Side-chain requirements of a nanobody directed at a universal stress family protein

The site considered here, on a putative universal stress family protein from Nitrososphaera, poses a problem of mixed chemistry. Its strands offer nonpolar side chains and backbone groups, while the flanking helices carry charges of both signs. A binder must cover the nonpolar surface without stranding those charges away from water. All structures and outcomes below come from computational prediction, and none has been tested in the laboratory.

Target sequence: MAKPILVPHDGTEMSDRALDKAIEFARVLKSEIIIVHIVDSRFVPPSATLGLISEKTTLENAKTQLIRILKTGAEIMLKDRIQKAREGGVSARFLLGVGSPAEEIVSIANAEKAEMIIIGSRQLKATKMITLGSIARRVSETASCPVMIIR

Starting nanobody: QVQLQESGGGLVQAGGSLRLSCAASGNTRYIYSMGWYRQAPGKERELVAGITDDGSTNYADSVKGRFTISRDNAKNTVYLQMNSLKPEDTAVYYCAVGASVSVSSTLGFAYWGQGTQVTVSS

The two are predicted to dock like this:
């Protein structure tokens, strides 16, 4: 069975370009695409910012609900991209996680025995310059499979 | 990789009961939802029941009141208790698990079992 191609996706145009390239390669390799989004757990507000929550249990419940909301939004985006891949003639599924994006992406690639990771670069909105981005850099430094960065 | 082991299918007379089980093993870290789908010959695969990690459930109208889904998160196992079985419940039943926060679509399920046959004789 052909090894899957892993495509991290954050809903941006650069991630869409990575997905387009992955569809092209997956057709040739007869590989499945796994589209991955990681809700970055570092963006959950600290307890001091919430102000109204004094109990540890109430604070943890609020954090859990926020993460669930973020997962719901990510799922909508991911389902749309699954359809795009399937319309391109490629089998696709998604995984959704919570944590540190680069670490989770590499962990998933290892666990799924991915053939490669195809990941988008970052476009700076003010200048439209394309940079490697911290997530792509960290993934390329720590992955044990080939990493293709799409500019 | 996630492996799904289904069990509990078989032949039963109408009005009888069966309990299906599906245990997920391997990289289960990203499993949020678990569910059961079925496919009768010549028909498309359809939702039977699904359950999320917060306990929310969804049932096909044709099985409401007869089937009960439950899960054991510690064992990564989903169960389907099927009561008052009818011949039209005859199908291959597939366990599915995935990252979906809703069980209304197959698109949210990343891993599928091989299926277990349920046959209800009249």
């Amino acid at each position: 069975m052909a090894k899957p191609i892993l495509v991290p996706h954050d809903g941006t145009e650069m991630s869409d370009r990575a997905l387009d390239k992955a569809i092209e390669f997956a057709r040739v390799l007869k590989s499945e695409i796994i589209i991955v989004h990681i809700v970055d757990s570092r963006f959950v507000p600290p307890s001091a910012t919430l102000g109204l929550i004094s109990e540890k249990t109430t604070l943890e419940n609020a954090k859990t609900q926020l993460i669930r909301i973020l997962k719901t939004g990510a799922e909508i985006m991911l389902k749309d991209r699954i359809q795009k891949a399937r319309e391109g003639g490629v089998s696709a599924r998604f995984l959704l996680g919570v944590g540190s994006p680069a670490e989770e992406i590499v962990s998933i690639a290892n666990a799924e025995k991915a053939e490669m990771i195809i990941i988008g670069s970052r476009q700076l909105k003010a200048t439209k310059m394309i940079t490697l981005g911290s997530i792509a850099r960290r993934v390329s430094e720590t992955a044990s499979c080939p990493v293709m960065i799409i500019r | 990789q996630v492996q799904l082991q289904e069990s509990g299918g078989g032949l039963v007379q109408a009005g009888g009961s069966l309990r299906l089980s599906c245990a997920a093993s391997g990289n289960t870290r990203y499993i949020y939802s678990m569910g059961w789908y079925r496919q009768a010959p010549g028909k498309e695969r359809e939702l039977v029941a699904g359950i999320t990690d917060d306990g929310s459930t969804n049932y096909a109208d044709s099985v409401k009141g007869r089937f009960t889904i439950s899960r054991d998160n510690a064992k990564n196992t989903v169960y389907l208790q099927m009561n008052s079985l009818k011949p039209e419940d005859t199908a291959v039943y597939y366990c599915a698990v995935g990252a979906s926060v809703s069980v209304s679509s197959t698109l949210g399920f990343a891993y599928w079992g091989q299926g277990t046959q349920v046959t209800v004789s009249s």

Residues are numbered sequentially along each chain, not by an antibody scheme. Initially, the nanobody's CDR1 lies against target Glu104, Ile108 and Ala111, its CDR2 reaches target Arg68, and its CDR3 spans the target's Arg93–Leu96 strand and the helix bearing Lys71 and Glu75. Every change is made in the nanobody, and each variant is compared with the reference, the best design up to that point.

(1) Arg29Glu is predicted to impair binding. In the reference, this CDR1 arginine forms a salt bridge with target Glu104, whereas the variant has no reliably modelled position on the target. Placing one carboxylate opposite another presumably turns attraction into repulsion.

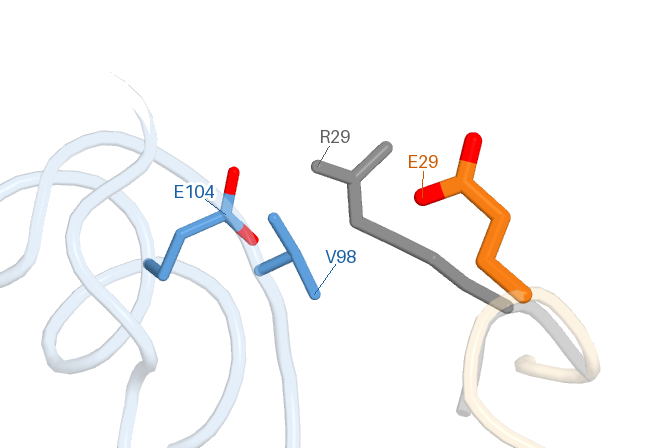
Arg29Glu is overlaid on the reference pose near target Val98 and Glu104, with the old side chain gray, the new one orange and target residues blue. In every panel, a dashed line is a polar contact in that particular model; the text counts only contacts that most of the models share.

(2) Tyr30Trp is computed to be strongly favorable. The CDR1 tyrosine rests on target Gly97 and Ile108 and hydrogen-bonds to Glu104. Tryptophan keeps the hydrogen bond and the Ile108 contact, exchanging Gly97 for Ser107 and Ala111, while nanobody Asn27 gains a hydrogen bond to the Ala111 backbone. The larger ring probably covers the helix better while still offering a donor. This variant becomes the reference.

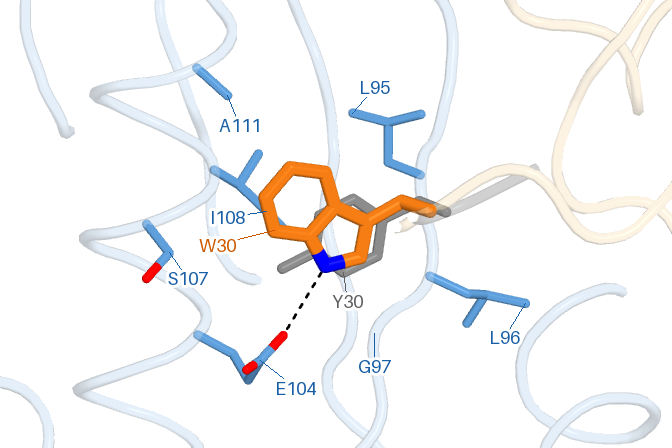
Tyr30Trp is shown with target Gly97, Glu104, Ser107, Ile108 and Ala111.

(3) Ser102Asn/Thr106Gly/Ala110Asp, all in CDR3, is expected to help. Position 102 only grazes target Glu75 before and after, position 106 has no stable partner, and Asp110 touches target Arg93 more lightly than alanine does, although its charge is complementary. Elsewhere, nanobody Asp53 gains a salt bridge to target Lys71, while contacts with target Thr72, Leu96 and the Ala111 backbone lapse. The gain cannot be assigned to any one change, and all three are carried forward.

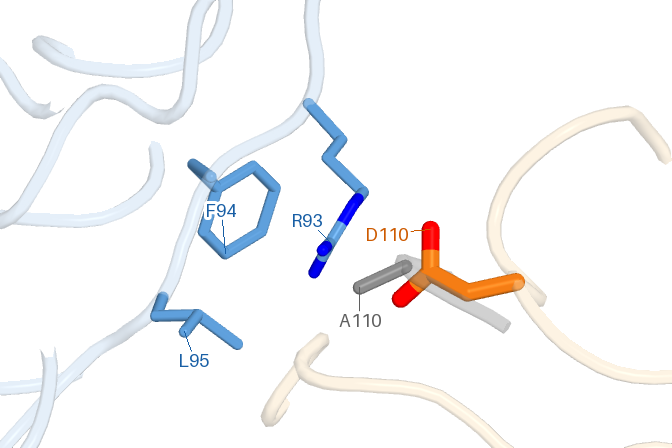
Ala110Asp is shown beside target Arg93, Phe94 and Leu95.

(4) Trp30Tyr/Ala99Pro/Ser100Phe is predicted to impair binding severely. In the reference, Ala99 lies on target Phe94 and Leu95, and Ser100 hydrogen-bonds to target Glu75. No dependable complex emerges for the variant. It gives up the favorable tryptophan and replaces a small hydroxyl with a bulky nonpolar ring, but the individual effects cannot be separated.

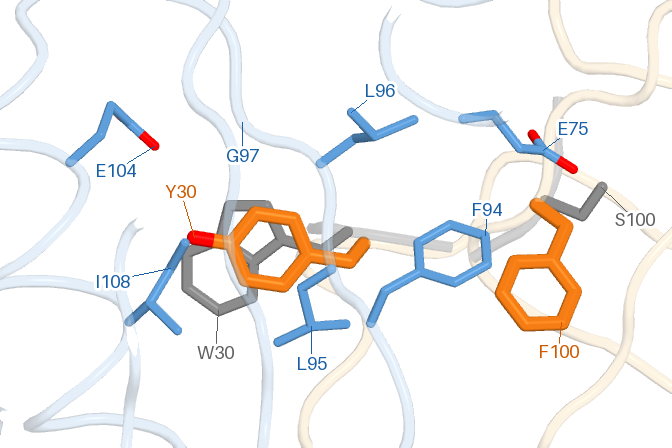
Trp30Tyr and Ser100Phe are overlaid on the reference pose with target Glu75, Leu96, Glu104 and Ile108.

(5) Val101Gly is computed to be highly unfavorable. This CDR3 valine leans on target Lys71, and its backbone hydrogen-bonds to target Glu75. With glycine, the nanobody's placement becomes uncertain. Since glycine could make the same backbone bond, lost packing and a more flexible loop are the likelier causes.

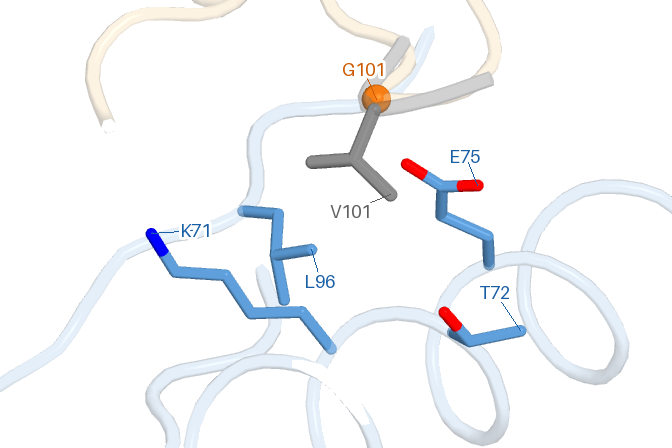
Val101Gly is shown among target Lys71, Thr72, Glu75 and Leu96.

(6) Trp30Tyr/Ser100Phe/Asp110Ala is expected to hurt badly. Again the variant finds no settled pose, having lost the tryptophan on the target's Ile108 helix and the hydroxyl facing Glu75, along with the aspartate near Arg93. The changes shared with variant 4 fall under suspicion, although Ser100Phe is not isolated.

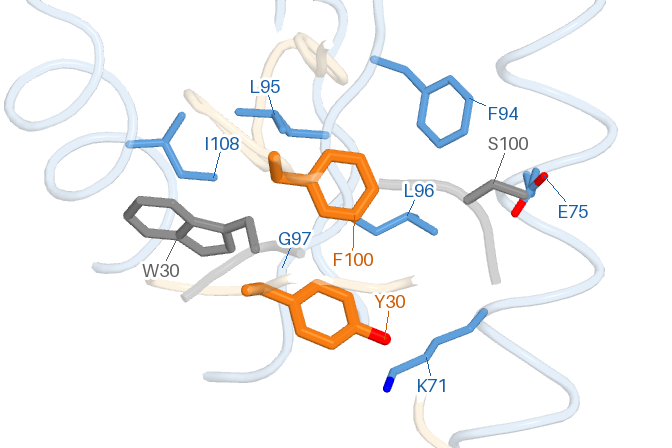
Trp30Tyr and Ser100Phe are superposed on the reference pose near target Glu75, Leu95, Gly97 and Ile108.

(7) For Val101Pro/Asn102Thr, the computed effect is unfavorable. Proline contacts target Lys71, Glu75 and Leu96, and threonine brushes Thr72 and Glu75, but the backbone hydrogen bond from position 101 to Glu75 disappears. Proline has no amide hydrogen to donate, and its added packing may not make up for that.

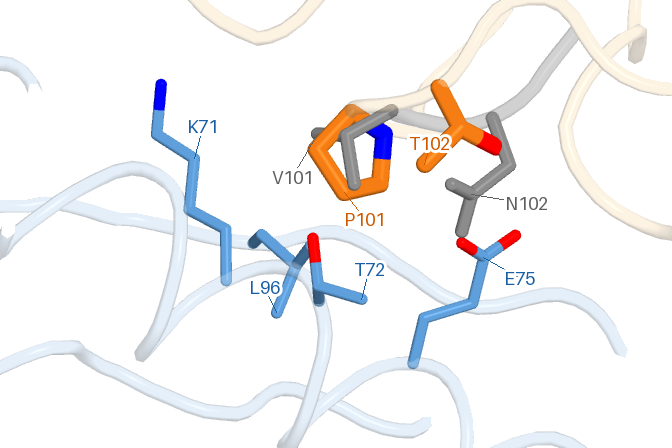
Val101Pro and Asn102Thr are shown with target Lys71, Thr72, Glu75 and Leu96.

(8) Tyr32Arg/Asn102Asp is predicted to impair binding greatly. Tyr32, in CDR1, lies against target Lys71 and Leu96 and hydrogen-bonds to the Leu96 backbone. The variant cannot be placed with confidence. Each change brings like charges together, arginine near target Lys71 and aspartate near target Glu75, so either could be responsible.

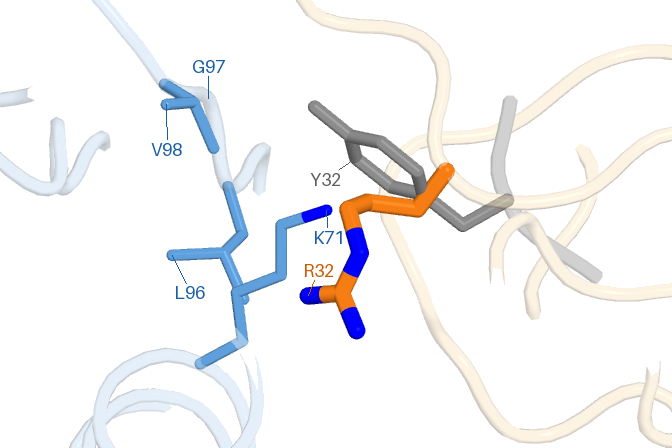
Tyr32Arg is shown beside target Lys71, Leu96, Gly97 and Val98.

(9) Arg29Leu is expected to hurt considerably. Leucine cannot form the salt bridge to target Glu104, and no reliable pose remains. Because a neutral residue also fares poorly, repulsion alone is unlikely to explain variant 1: the arginine itself appears to matter.

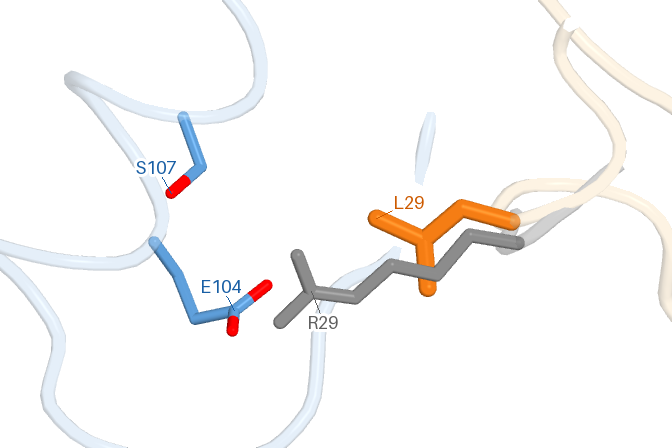
Arg29Leu is overlaid on the reference pose near target Glu104 and Ser107.

(10) Val101His is computed to be very unfavorable. Valine's contacts with target Lys71 and Glu75 give way to an ill-defined complex. Together with the glycine result, this suggests a space suited to a compact nonpolar group, where a polar ring fits poorly.

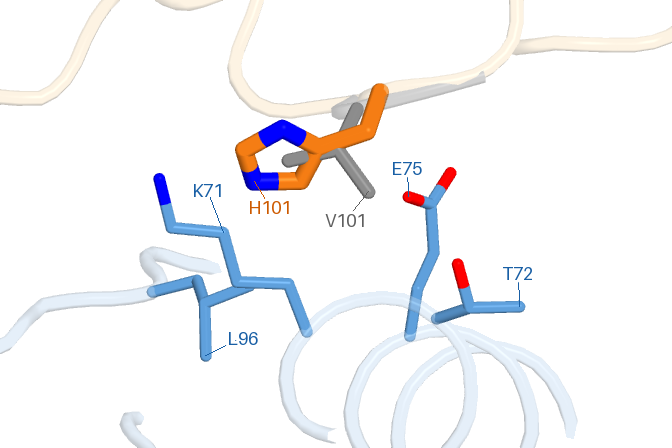
Val101His is shown among target Lys71, Thr72, Glu75 and Leu96.

(11) With Arg29Thr/Asp53Tyr/Tyr111Asp, binding is predicted to be heavily impaired. The changes remove the salt bridges to target Glu104 and Lys71, as well as a tyrosine that by now only skims target Arg93. The resulting pose is unreliable. Losing Arg29 might suffice, judging from the single changes there.

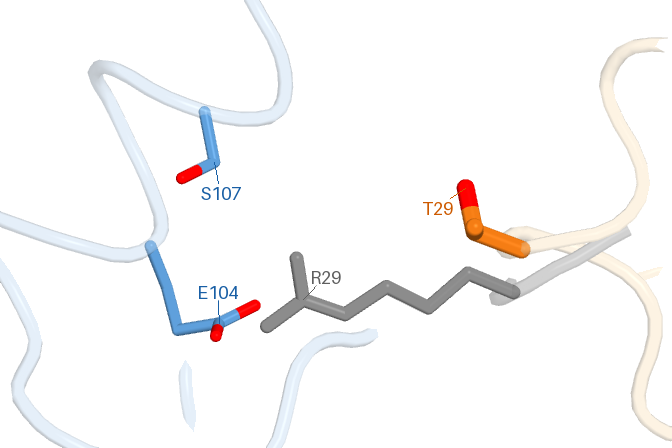
Arg29Thr is superposed on the reference pose beside target Glu104 and Ser107.

(12) Asn27Lys/Tyr32Asn is expected to hurt substantially. Lys27 still touches target Ala111 but lacks asparagine's hydrogen bond to its backbone. Asn32 keeps the bond to the target's Leu96 backbone and adds one to Lys71, yet loses the ring's packing against both. Polar contacts thus seem a poor substitute for the aromatic surface, although the change at position 27 may share the blame.

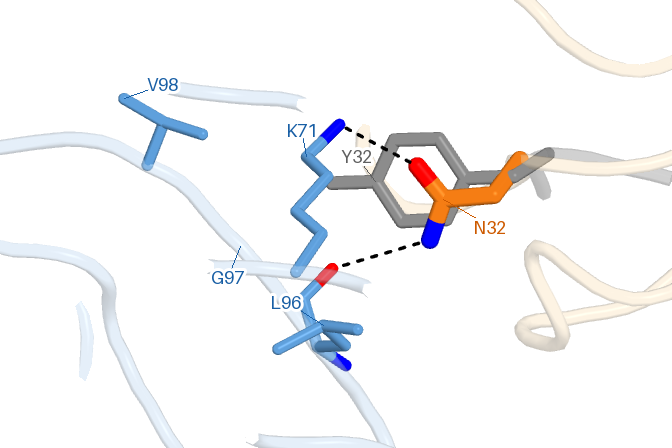
Tyr32Asn is shown with target Lys71, Leu96, Gly97 and Val98.

(13) Val101Tyr/Asn102Arg is computed to be strongly unfavorable. Two large side chains replace small ones beside target Lys71 and Glu75, and the binding mode becomes indeterminate. Arginine could in principle pair with Glu75, but crowding at position 101 would be consistent with the histidine result.

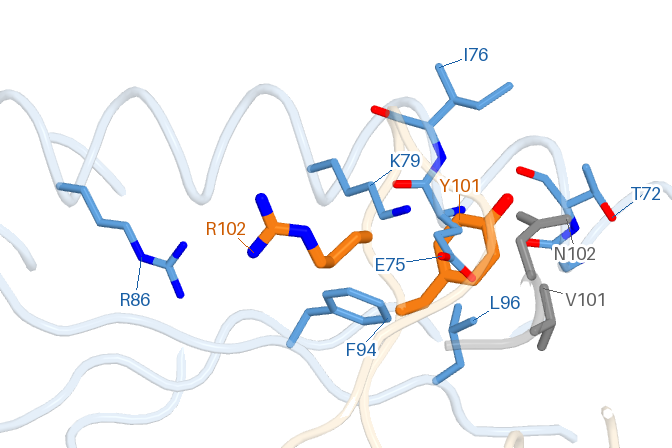
Val101Tyr and Asn102Arg are overlaid on the reference pose near target Lys71, Thr72, Glu75 and Leu96.

(14) Asn27His/Ser100His is predicted to impair binding sharply. The original residues hydrogen-bond to the target's Ala111 backbone and to Glu75, respectively, while the variant yields no trustworthy complex. Histidine can also donate hydrogen bonds, so its size or geometry may be the obstacle at one or both positions.

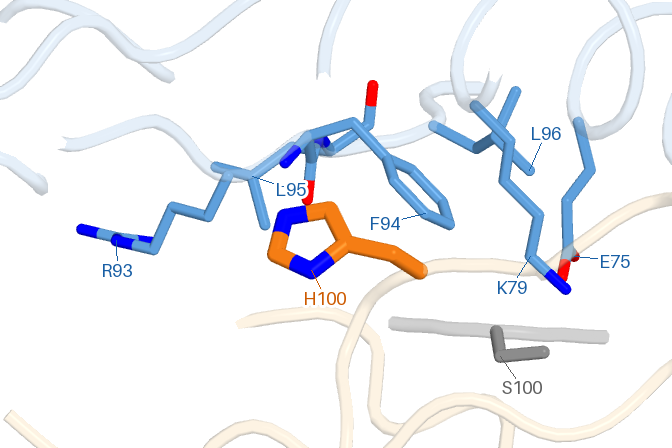
Ser100His is superposed on the reference pose with target Glu75, Lys79, Phe94 and Leu96.

(15) Tyr32His/Asn102Arg/Asp110Met is expected to hurt a great deal. It shortens the aromatic residue on target Leu96, enlarges the residue near Glu75 and removes the negative charge near Arg93. With no convincing pose to inspect, the cause remains unresolved.

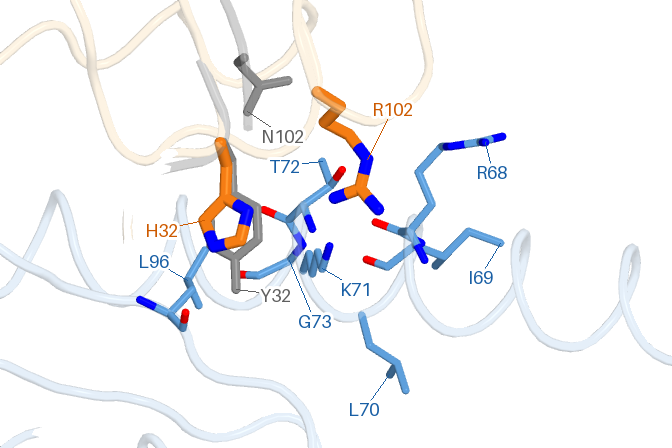
Tyr32His and Asn102Arg are overlaid on the reference pose near target Arg68, Lys71, Thr72 and Leu96.

(16) Asp53Asn/Asp54Ser is computed to be markedly unfavorable. These CDR2 aspartates form salt bridges with target Lys71 and Arg68, respectively, and their neutral replacements leave the nanobody without a defined position. Both new residues remain polar, which suggests that charge is what counts at one or both sites.

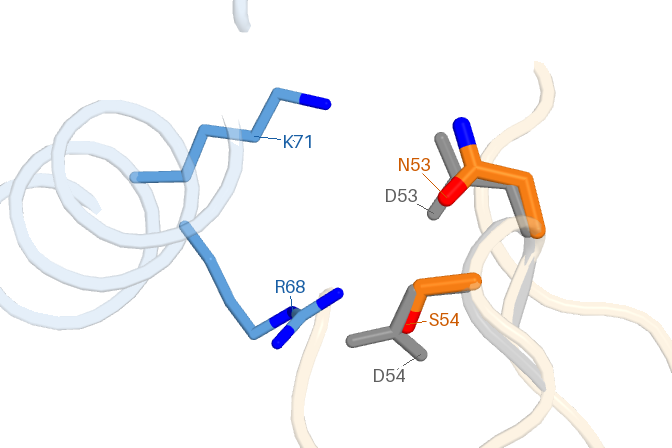
Asp53Asn and Asp54Ser are shown facing target Arg68 and Lys71.

(17) Ala99Pro/Gly108Met is predicted to improve binding. Proline retains alanine's contacts with target Phe94 and Leu95. Methionine, replacing a glycine with no lasting partner, settles against target Lys79, Ile82 and Phe94. Nanobody Val101 also gains contact with target Leu96, and Asn102 gains packing on Thr72 and a backbone hydrogen bond to Glu75. Added nonpolar burial and a stiffer CDR3 are both plausible explanations, and both changes enter the reference. Proline at 99 is evidently acceptable here, which points to the other changes in variant 4.

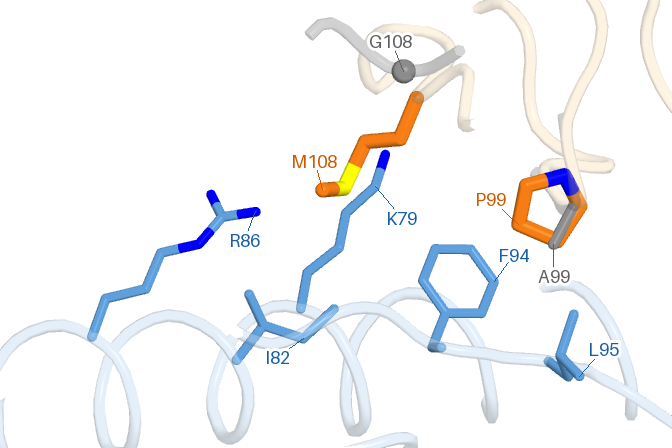
Ala99Pro and Gly108Met are shown with target Lys79, Ile82, Phe94 and Leu95.

(18) Tyr32Leu/Gly106Glu is expected to hurt severely. Leucine scarcely reaches target Leu96 and cannot hydrogen-bond to its backbone. Gly106, whose backbone by now hydrogen-bonds to target Lys79, becomes a glutamate that merely grazes that lysine despite its opposite charge. Nanobody Ser105 loses its bonds to Lys79 too, and Trp30 its contact with target Ser107. The loop may depend on glycine's conformational freedom, but the loss of tyrosine could equally be responsible.

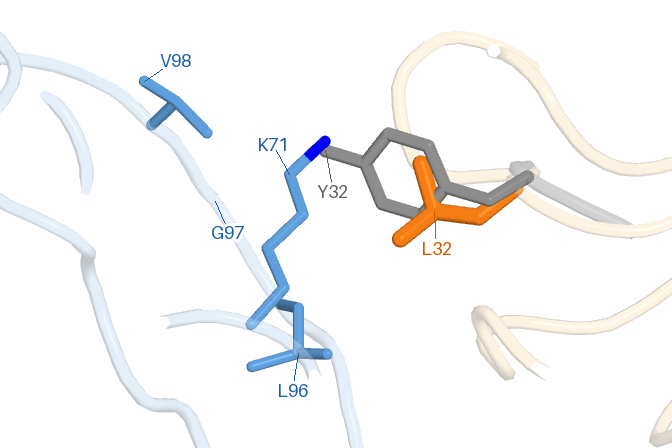
Tyr32Leu is shown beside target Lys71, Leu96, Gly97 and Val98.

The best design overall is variant 17, which differs from the start by Tyr30Trp/Ala99Pro/Ser102Asn/Thr106Gly/Gly108Met/Ala110Asp. It is predicted to bind far better than the starting nanobody, through a confidently modelled interface in which Asp110 now forms a salt bridge with target Arg93.

Final nanobody: QVQLQESGGGLVQAGGSLRLSCAASGNTRWIYSMGWYRQAPGKERELVAGITDDGSTNYADSVKGRFTISRDNAKNTVYLQMNSLKPEDTAVYYCAVGPSVNVSSGLMFDYWGQGTQVTVSS

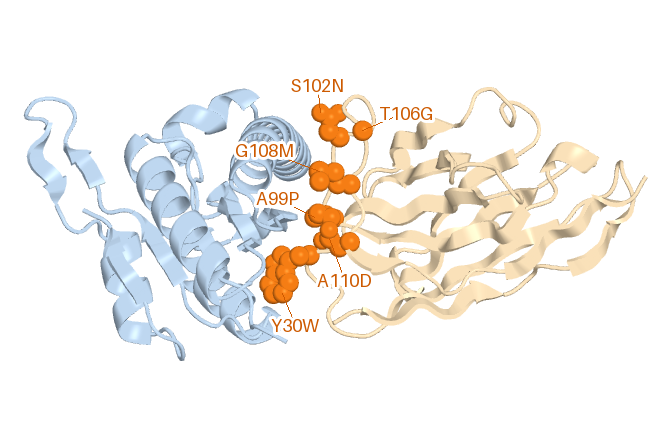
The complete final complex is shown with the target pale blue, the nanobody pale orange and the side chains that differ from the start as orange spheres.

For this target, the predictions favor nonpolar packing bordered by matched charges. The clearest evidence, from single changes, supports nanobody Arg29 opposite target Glu104, a large donor-bearing ring such as Trp30 over target Ile108, and compact Val101 beside target Lys71, with its backbone free to bond to Glu75. Combined changes also support Tyr32 on target Leu96, acidic residues at 53 and 54 facing target Lys71 and Arg68, and a small hydroxyl at 100 for target Glu75. Pro99 and Met108 on the target's Phe94 patch, Gly106 at Lys79 and Asp110 at Arg93 belong to favorable combinations, without individual proof. The predictions disfavor removing the CDR1 and CDR2 charges, replacing Tyr32, putting bulky rings at 100 or 101, and stripping position 101 of its side chain or backbone donor.